Binder design against a Streptomycetaceae universal stress protein

A leucine on one helix of this Streptomycetaceae universal stress protein lies at the heart of the site, with charged residues around it and a phenylalanine on a second helix. Every structure and effect described here comes from computer prediction, and none is confirmed by experiment.

Target sequence: MVVVNHVTTGHRRIVVGADGSEHSLAALTYAFDQASLRDAELHAVHAWVHPGPHALVSAAQDAAAKEHRQALDEWLAPLREEHPDVEVVEHVPDEDPVLALARASDRADLLVVGSRGRGGFRGLALGSVSHHMLQFSQCPLAVVRP

Starting 65-residue minibinder: PNVAMMFILINYFIEEAEGDEELREKLRKLRDELMREVEGASEEERERIARRFFEKLVELIRQNQ

Structure prediction before any mutation:
Amino acid sequence: MVVVNHVTTGHRRIVVGADGSEHSLAALTYAFDQASLRDAELHAVHAWVHPGPHALVSAAQDAAAKEHRQALDEWLAPLREEHPDVEVVEHVPDEDPVLALARASDRADLLVVGSRGRGGFRGLALGSVSHHMLQFSQCPLAVVRP
Amino acid sequence: PNVAMMFILINYFIEEAEGDEELREKLRKLRDELMREVEGASEEERERIARRFFEKLVELIRQNQ
């Protein structure tokens, strides 16, 4: 499903949200295909939030960030191999995923998200993030199912 | 994001913070501050204000998770 809610073009940038779920991996596949077709740079965003009421000391935060970057690398690896022509930029912000994707969509031609994420309820047509990006994406949105 | 989107985002997080009255109050104060700053502002000023308040919202949510 593709939802167009803004007309922004000429950035040569596609943004994809990733969380390692089946739906997110389908979104990555679609995003790589689109980046190749459009000759655009692919920005893969894996937003993460440290559990707890406060930001941790910087050493623990650095270790968590490294784990999340490694996870993103693992998800991207087979697709990078399949699409050596696509330039990929990785982002692992310590931010709420809705806010991270809203920010990233500001200077993008397309935002790609999976229809559900890791925590989606069975029976819902959309997970929490994809549902909210219908409203908050600042560029055209593609919602991808496996 | 523009100023209109910022109000919608802040209100969204106020609703998401049900049960956390301290966070809700901080979000309401941020919304009130945004309203005061955009009053009488030019289109160019509103754009800069919106970007600044987006970053304030990001930091507020990060600090309270």

That leucine is the target's Leu99. The binder covers it with Leu9 and Phe13 from helix 1 and with Phe54, Leu57, Val58 and Ile61 from helix 3. Binder residues Met5, Ile8, Leu9 and Tyr12 rest against the target's Phe136, and Tyr12 also hydrogen bonds to the target's His132. Each candidate makes its swaps in the working design, the best binder so far, and is compared with it.

1. With F13W and R62H, predicted binding goes down. The binder's Phe13 lies against the target's Asp96 and Leu99, while Arg62 only grazes Asp94. Tryptophan may be too bulky at 13, but the candidate has no reliable docked structure to check this against.

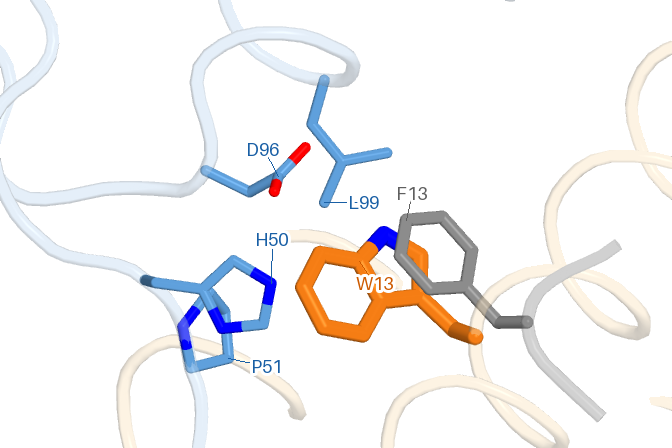
F13W near target Asp96 and Leu99, with the old side chain in gray, the new one in orange and target residues in blue. Each close-up shows one of several predicted models, with close polar atoms joined by dashes; only those that persist from model to model count as bonds in the text.

2. Consider L9F, F13T, I61F and R62W. Relative to the working design, predicted affinity is lowered. The first three swaps reshape the cover over the target's Leu99, enlarging two side chains and shrinking one. The fit plausibly suffers, though the placement is too uncertain to show how.

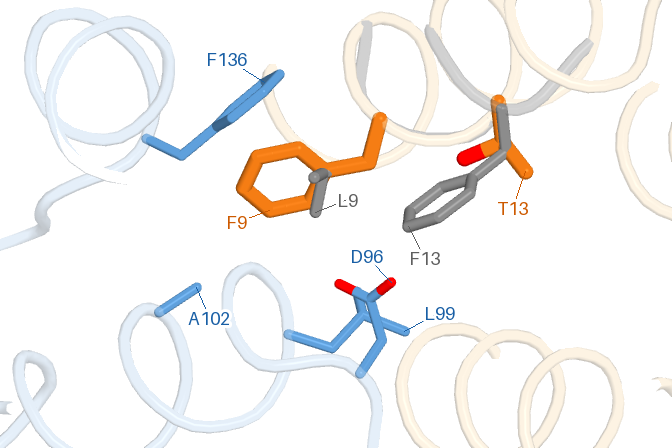
L9F and F13T, overlaid on the earlier pose, near target Leu99 and Phe136.

3. The candidate with F13Y, L57V, I61A and R62M is predicted to be affinity-lowering. Valine and alanine offer less nonpolar surface to the target's Leu99 than the residues they replace, and tyrosine adds a hydroxyl nearby. No dependable complex emerges, so these remain possible causes.

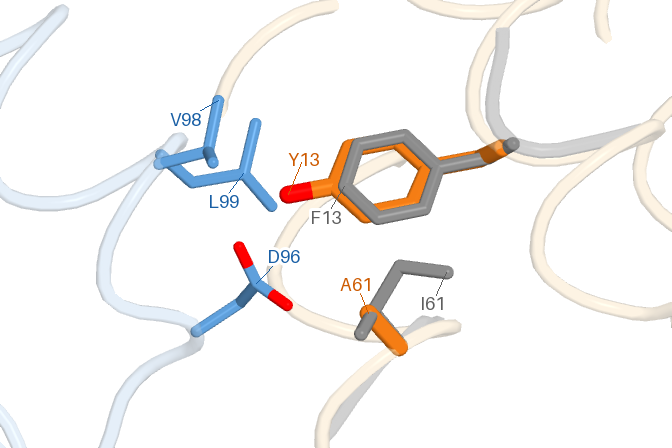
F13Y and I61A, overlaid on the earlier pose, near target Asp96 and Leu99.

4. If the binder is given F13L and F54L, it will likely bind the target worse. Both phenylalanines touch the target's Leu99, and Phe54 also meets Arg103. Leucine is still hydrophobic, so the broad rings themselves may matter, but the new contacts are unresolved.

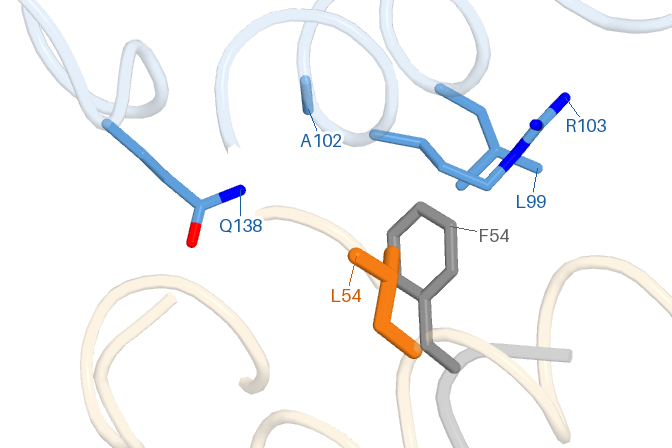
F54L near target Leu99, Ala102 and Arg103.

5. What happens to modelled binding with Y12W and Q65N is that it falls. Tryptophan removes the Tyr12 hydroxyl and adds bulk beside the target's His132 and Phe136. Asparagine shortens the terminal side chain that reaches the target's Val49. Without a trustworthy pose, neither can be singled out.

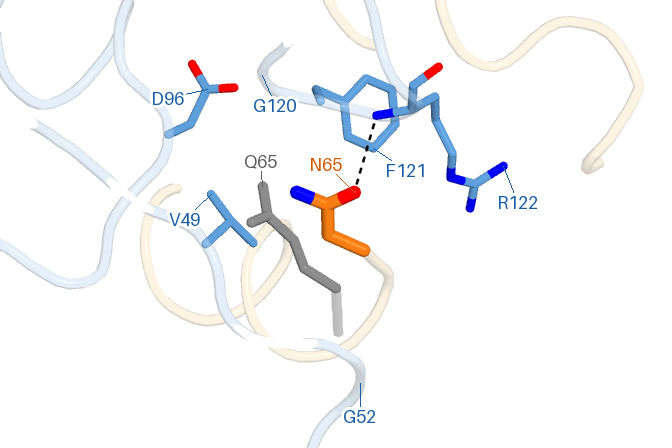
Q65N near target Val49 and Asp96.

6. Take F13A, F54H, R62E and N64H. Computed affinity is reduced, and the binder finds no settled position. One ring over the target's Leu99 disappears and another turns polar, while Glu62 could repel the target's Asp94. The binder's Asn64 has no lasting contact to lose.

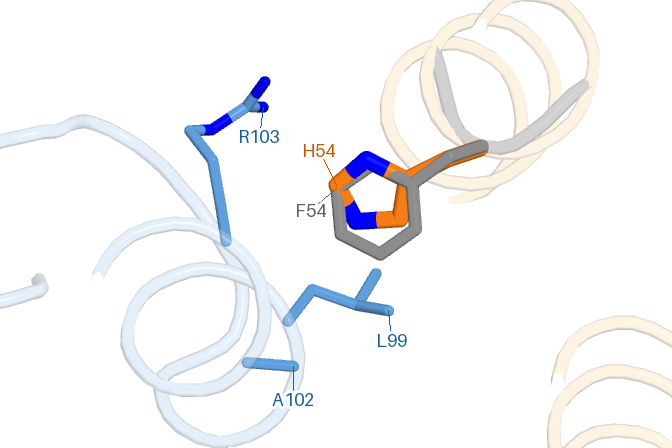
F54H, overlaid on the earlier pose, near target Leu99 and Arg103.

7. The pair F54Y and Q65L is classed by the prediction as affinity-lowering. Tyrosine brings a hydroxyl to the ring lying on the target's Leu99 and Arg103, and leucine makes the binder's tip nonpolar beside the target's Val49. The docking is too unsure to explain the loss.

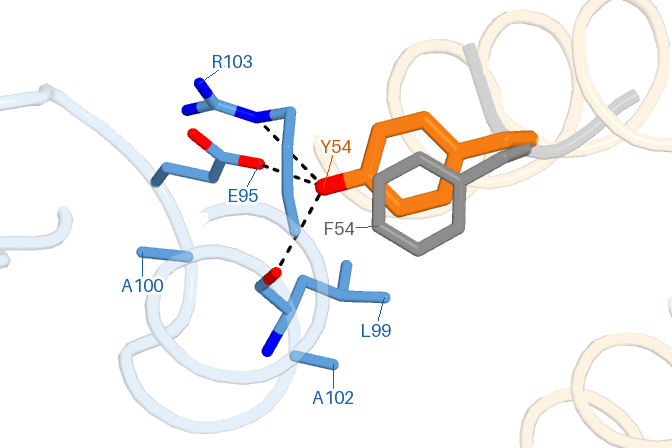
F54Y near target Leu99, Ala102 and Arg103.

8. Given L57M and R62Q, the binder is expected to bind worse. Methionine replaces a branched contact on the target's Leu99 with a more flexible one, and glutamine removes a positive charge near Asp94. Both look mild, and no firm structure accounts for the result.

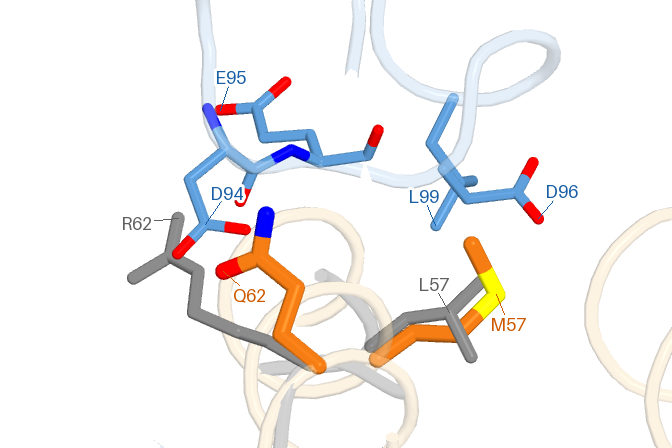
R62Q and L57M, overlaid on the earlier pose, near target Asp94 and Leu99.

9. With E55Q and I61R, predicted binding drops. Neutral glutamine cannot keep the salt bridge from the binder's Glu55 to the target's Arg103, and arginine puts a charge where Ile61 covers Leu99. Either could be costly, though the candidate's pose is undetermined.

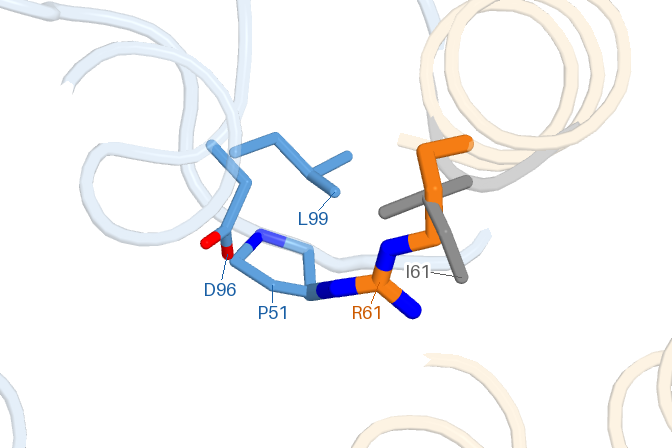
I61R near target Asp96 and Leu99.

10. Consider M5D and Q65R. Relative to the working design, predicted affinity is raised. Arg65 keeps the contact with the target's Val49 and adds a salt bridge to Asp94. Asp5 only brushes the target's Phe136 and Gln138, where methionine sat closely, and the binder's Tyr12 loses its packing against His132 and Phe136. The new charge pair is the likelier source of the gain, although the swaps are not tested separately. This candidate becomes the working design.

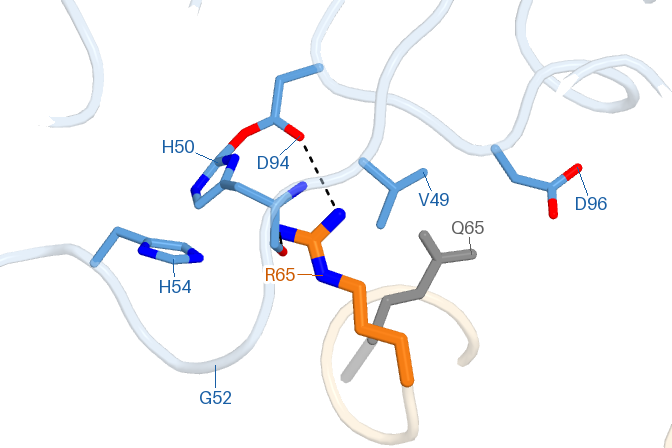
Q65R near target Val49, Asp94 and Asp96.

11. The candidate with N2R, D5M, I8P and V58A is predicted to be affinity-enhancing. Restored Met5 settles against the target's Phe136 and Gln138, and Tyr12 regains His132 and Phe136. Other contacts fade: Arg2 gives up a hydrogen bond to Gln138, Pro8 and Ala58 only skim Phe136 and Leu99 respectively, and the binder's Arg62 loses a hydrogen bond to the Asp94 backbone. The recovered packing may outweigh these losses. All four swaps are carried forward.

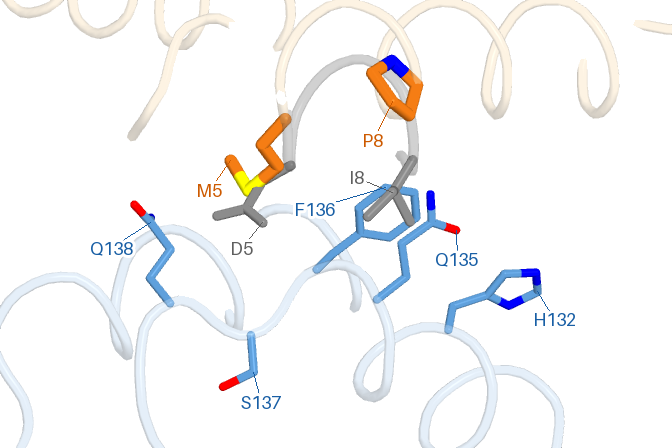
D5M and I8P near target Gln135, Phe136 and Gln138.

12. If the binder is given P8E, Y12I, F54I and R65I, it will likely bind much worse. Isoleucines replace the ring on the target's Val98, His132 and Phe136 and the ring on Leu99, Ala102 and Arg103. Nor can Ile65 reproduce arginine's salt bridge and backbone hydrogen bond to Asp94. No credible pose remains, leaving the role of Glu8 unknown.

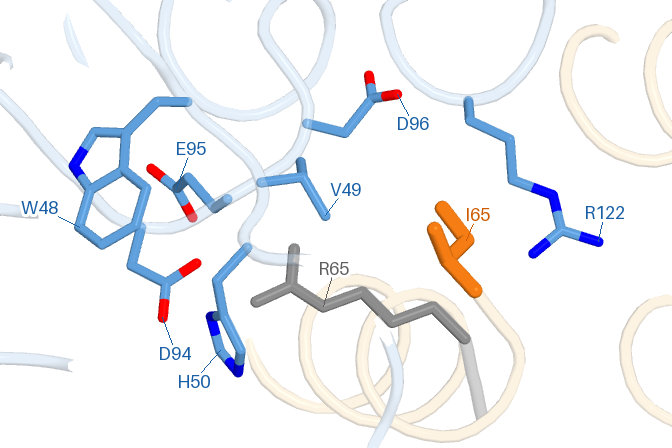
R65I near target Val49 and Asp94.

13. What happens to modelled binding with P1A, R2Y, Y12F and I61Y is that it falls sharply. The first two positions hardly engage the target, so suspicion rests on the hydroxyl removed at 12 and the large, partly polar ring placed by the target's Leu99. The complex is too poorly defined to decide.

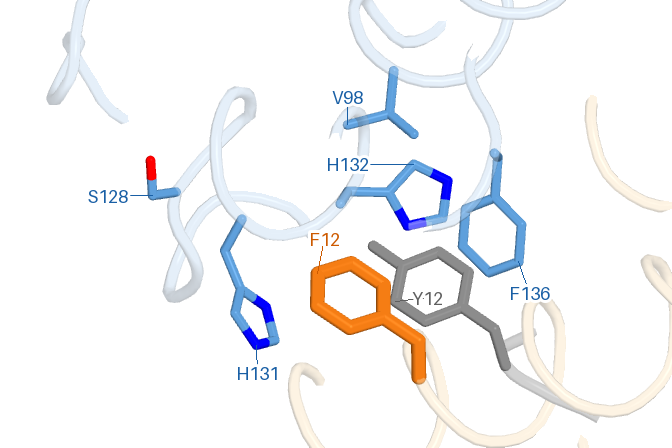
Y12F near target Val98, His132 and Phe136.

14. Take Y12F and R62N. Computed affinity is greatly reduced. Phe12 keeps tyrosine's packing on the target's Val98, His132 and Phe136. Asn62 trades a salt bridge with the target's Glu95 for a hydrogen bond, while escaping the like charge of Arg103. The binder's Arg51 also comes close to the target's Arg107. The lost charge pair may matter, but so may the missing hydroxyl, and the contacts only partly explain so large a drop.

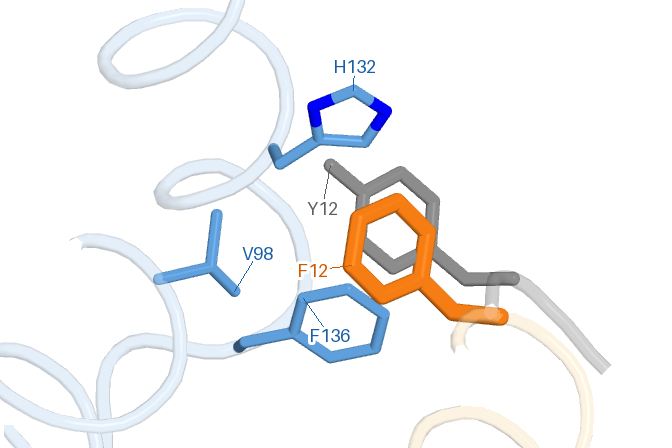
Y12F beside target Val98, His132 and Phe136.

15. The set L9A, F54Y, I61Y and R65N is classed by the prediction as strongly affinity-lowering. Alanine cuts back the side chain on the target's Phe136, two tyrosines bring hydroxyls toward Leu99, and asparagine cannot form a salt bridge with Asp94. With no convincing docked structure, the blame cannot be divided.

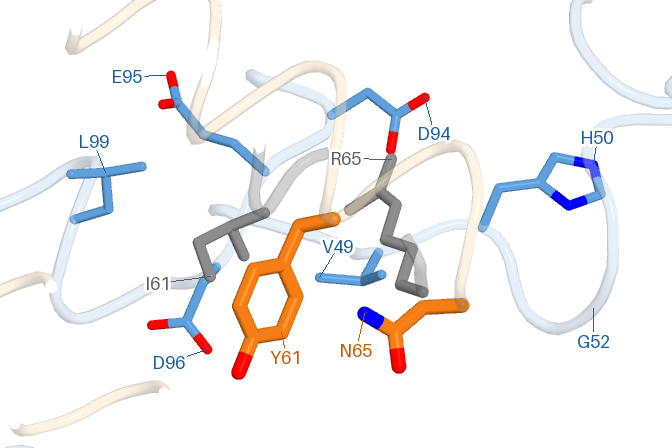
R65N and I61Y near target Val49, Asp94 and Leu99.

16. Given P8D and E16R, the binder is expected to bind better. Asp8 hydrogen bonds to the target's Gln135, which proline merely grazed. Glu16 has no steady partner, whereas the long, positive Arg16 forms a salt bridge with the target's Asp96. The binder's Arg51 also gains a salt bridge to Asp106. These polar links at the rim plausibly help together, and both swaps join the working design.

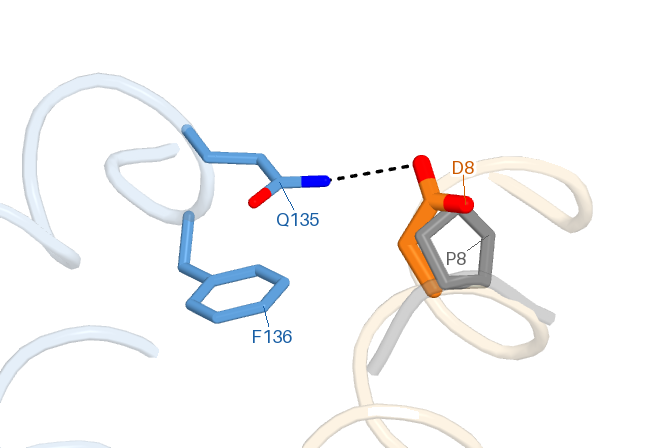
P8D near target Gln135 and Phe136.

17. With L9I, Y12A, E55D and A58R, predicted binding goes down steeply. Ile9 keeps the target's Phe136 but loses Leu99, and Ala12 loses Val98 and His132. The shorter Asp55 no longer pairs with Arg103. Arg58 gains packing on Leu99 and a salt bridge to Glu95, but sits near the positive Arg103. Its new contacts evidently do not offset the losses.

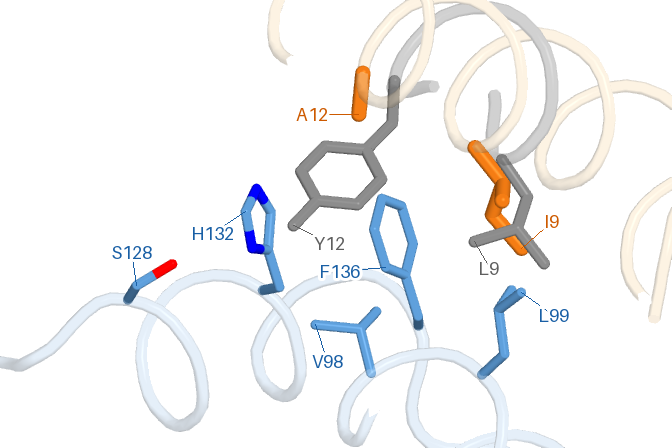
Y12A and L9I near target Val98, Leu99, His132 and Phe136.

18. Consider P1I and F7L. Relative to the working design, predicted affinity is lowered. Ile1 rests on the target's Gln138 just as proline does, and neither residue at binder position 7 holds a target contact. The contacts do not explain this result.

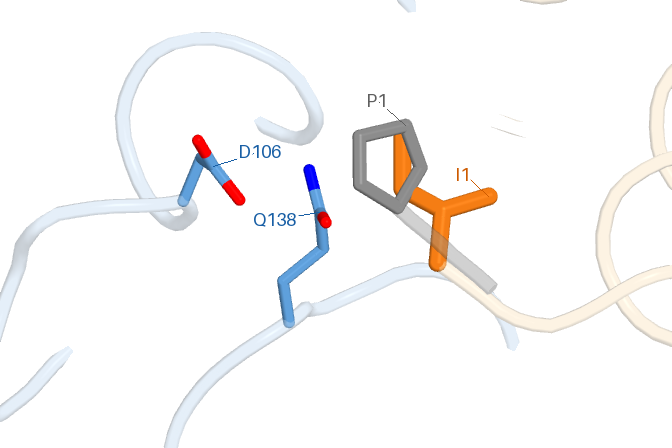
P1I near target Asp106 and Gln138.

The best design overall is candidate 16, which differs from the start by N2R, I8D, E16R, V58A and Q65R. It is predicted to bind far better than the start, with a confidently modelled interface.

Final sequence: PRVAMMFDLINYFIERAEGDEELREKLRKLRDELMREVEGASEEERERIARRFFEKLAELIRQNR

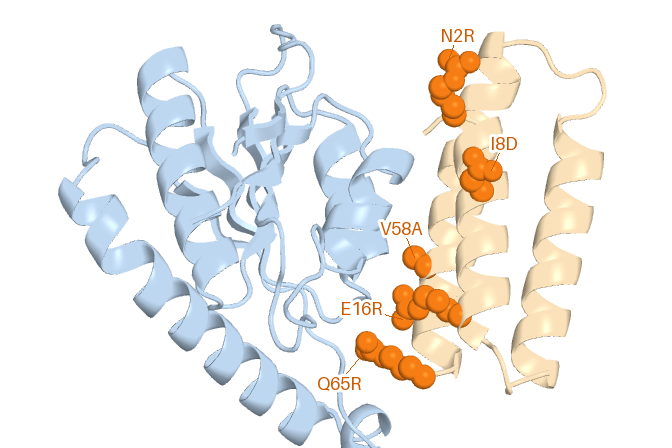
The final complex, with the target in pale blue, the binder in pale orange and side chains that differ from the start as orange spheres.

For this target, the predictions favor a hydrophobic center with a polar rim. The binder's Leu9, Phe13, Phe54, Leu57 and Ile61 cover the target's Leu99, while Met5, Leu9 and Tyr12 cover Phe136. That means aromatic rings at 12, 13 and 54 and aliphatic side chains at 5, 9, 57 and 61.

At the rim, the predictions favor long, charged side chains facing opposite charges. Binder arginines 65, 62, 16 and 51 pair with the target's Asp94, Glu95, Asp96 and Asp106 respectively, and Glu55 pairs with Arg103. The binder's Asp8 adds a hydrogen bond to Gln135.

They disfavor resizing the side chains at 9, 13, 54, 57 and 61 or making them polar, replacing Tyr12, shortening or neutralizing Glu55, and removing the arginine at 62 or 65. Because every candidate combines swaps, these preferences are firmer as a pattern than at any single position.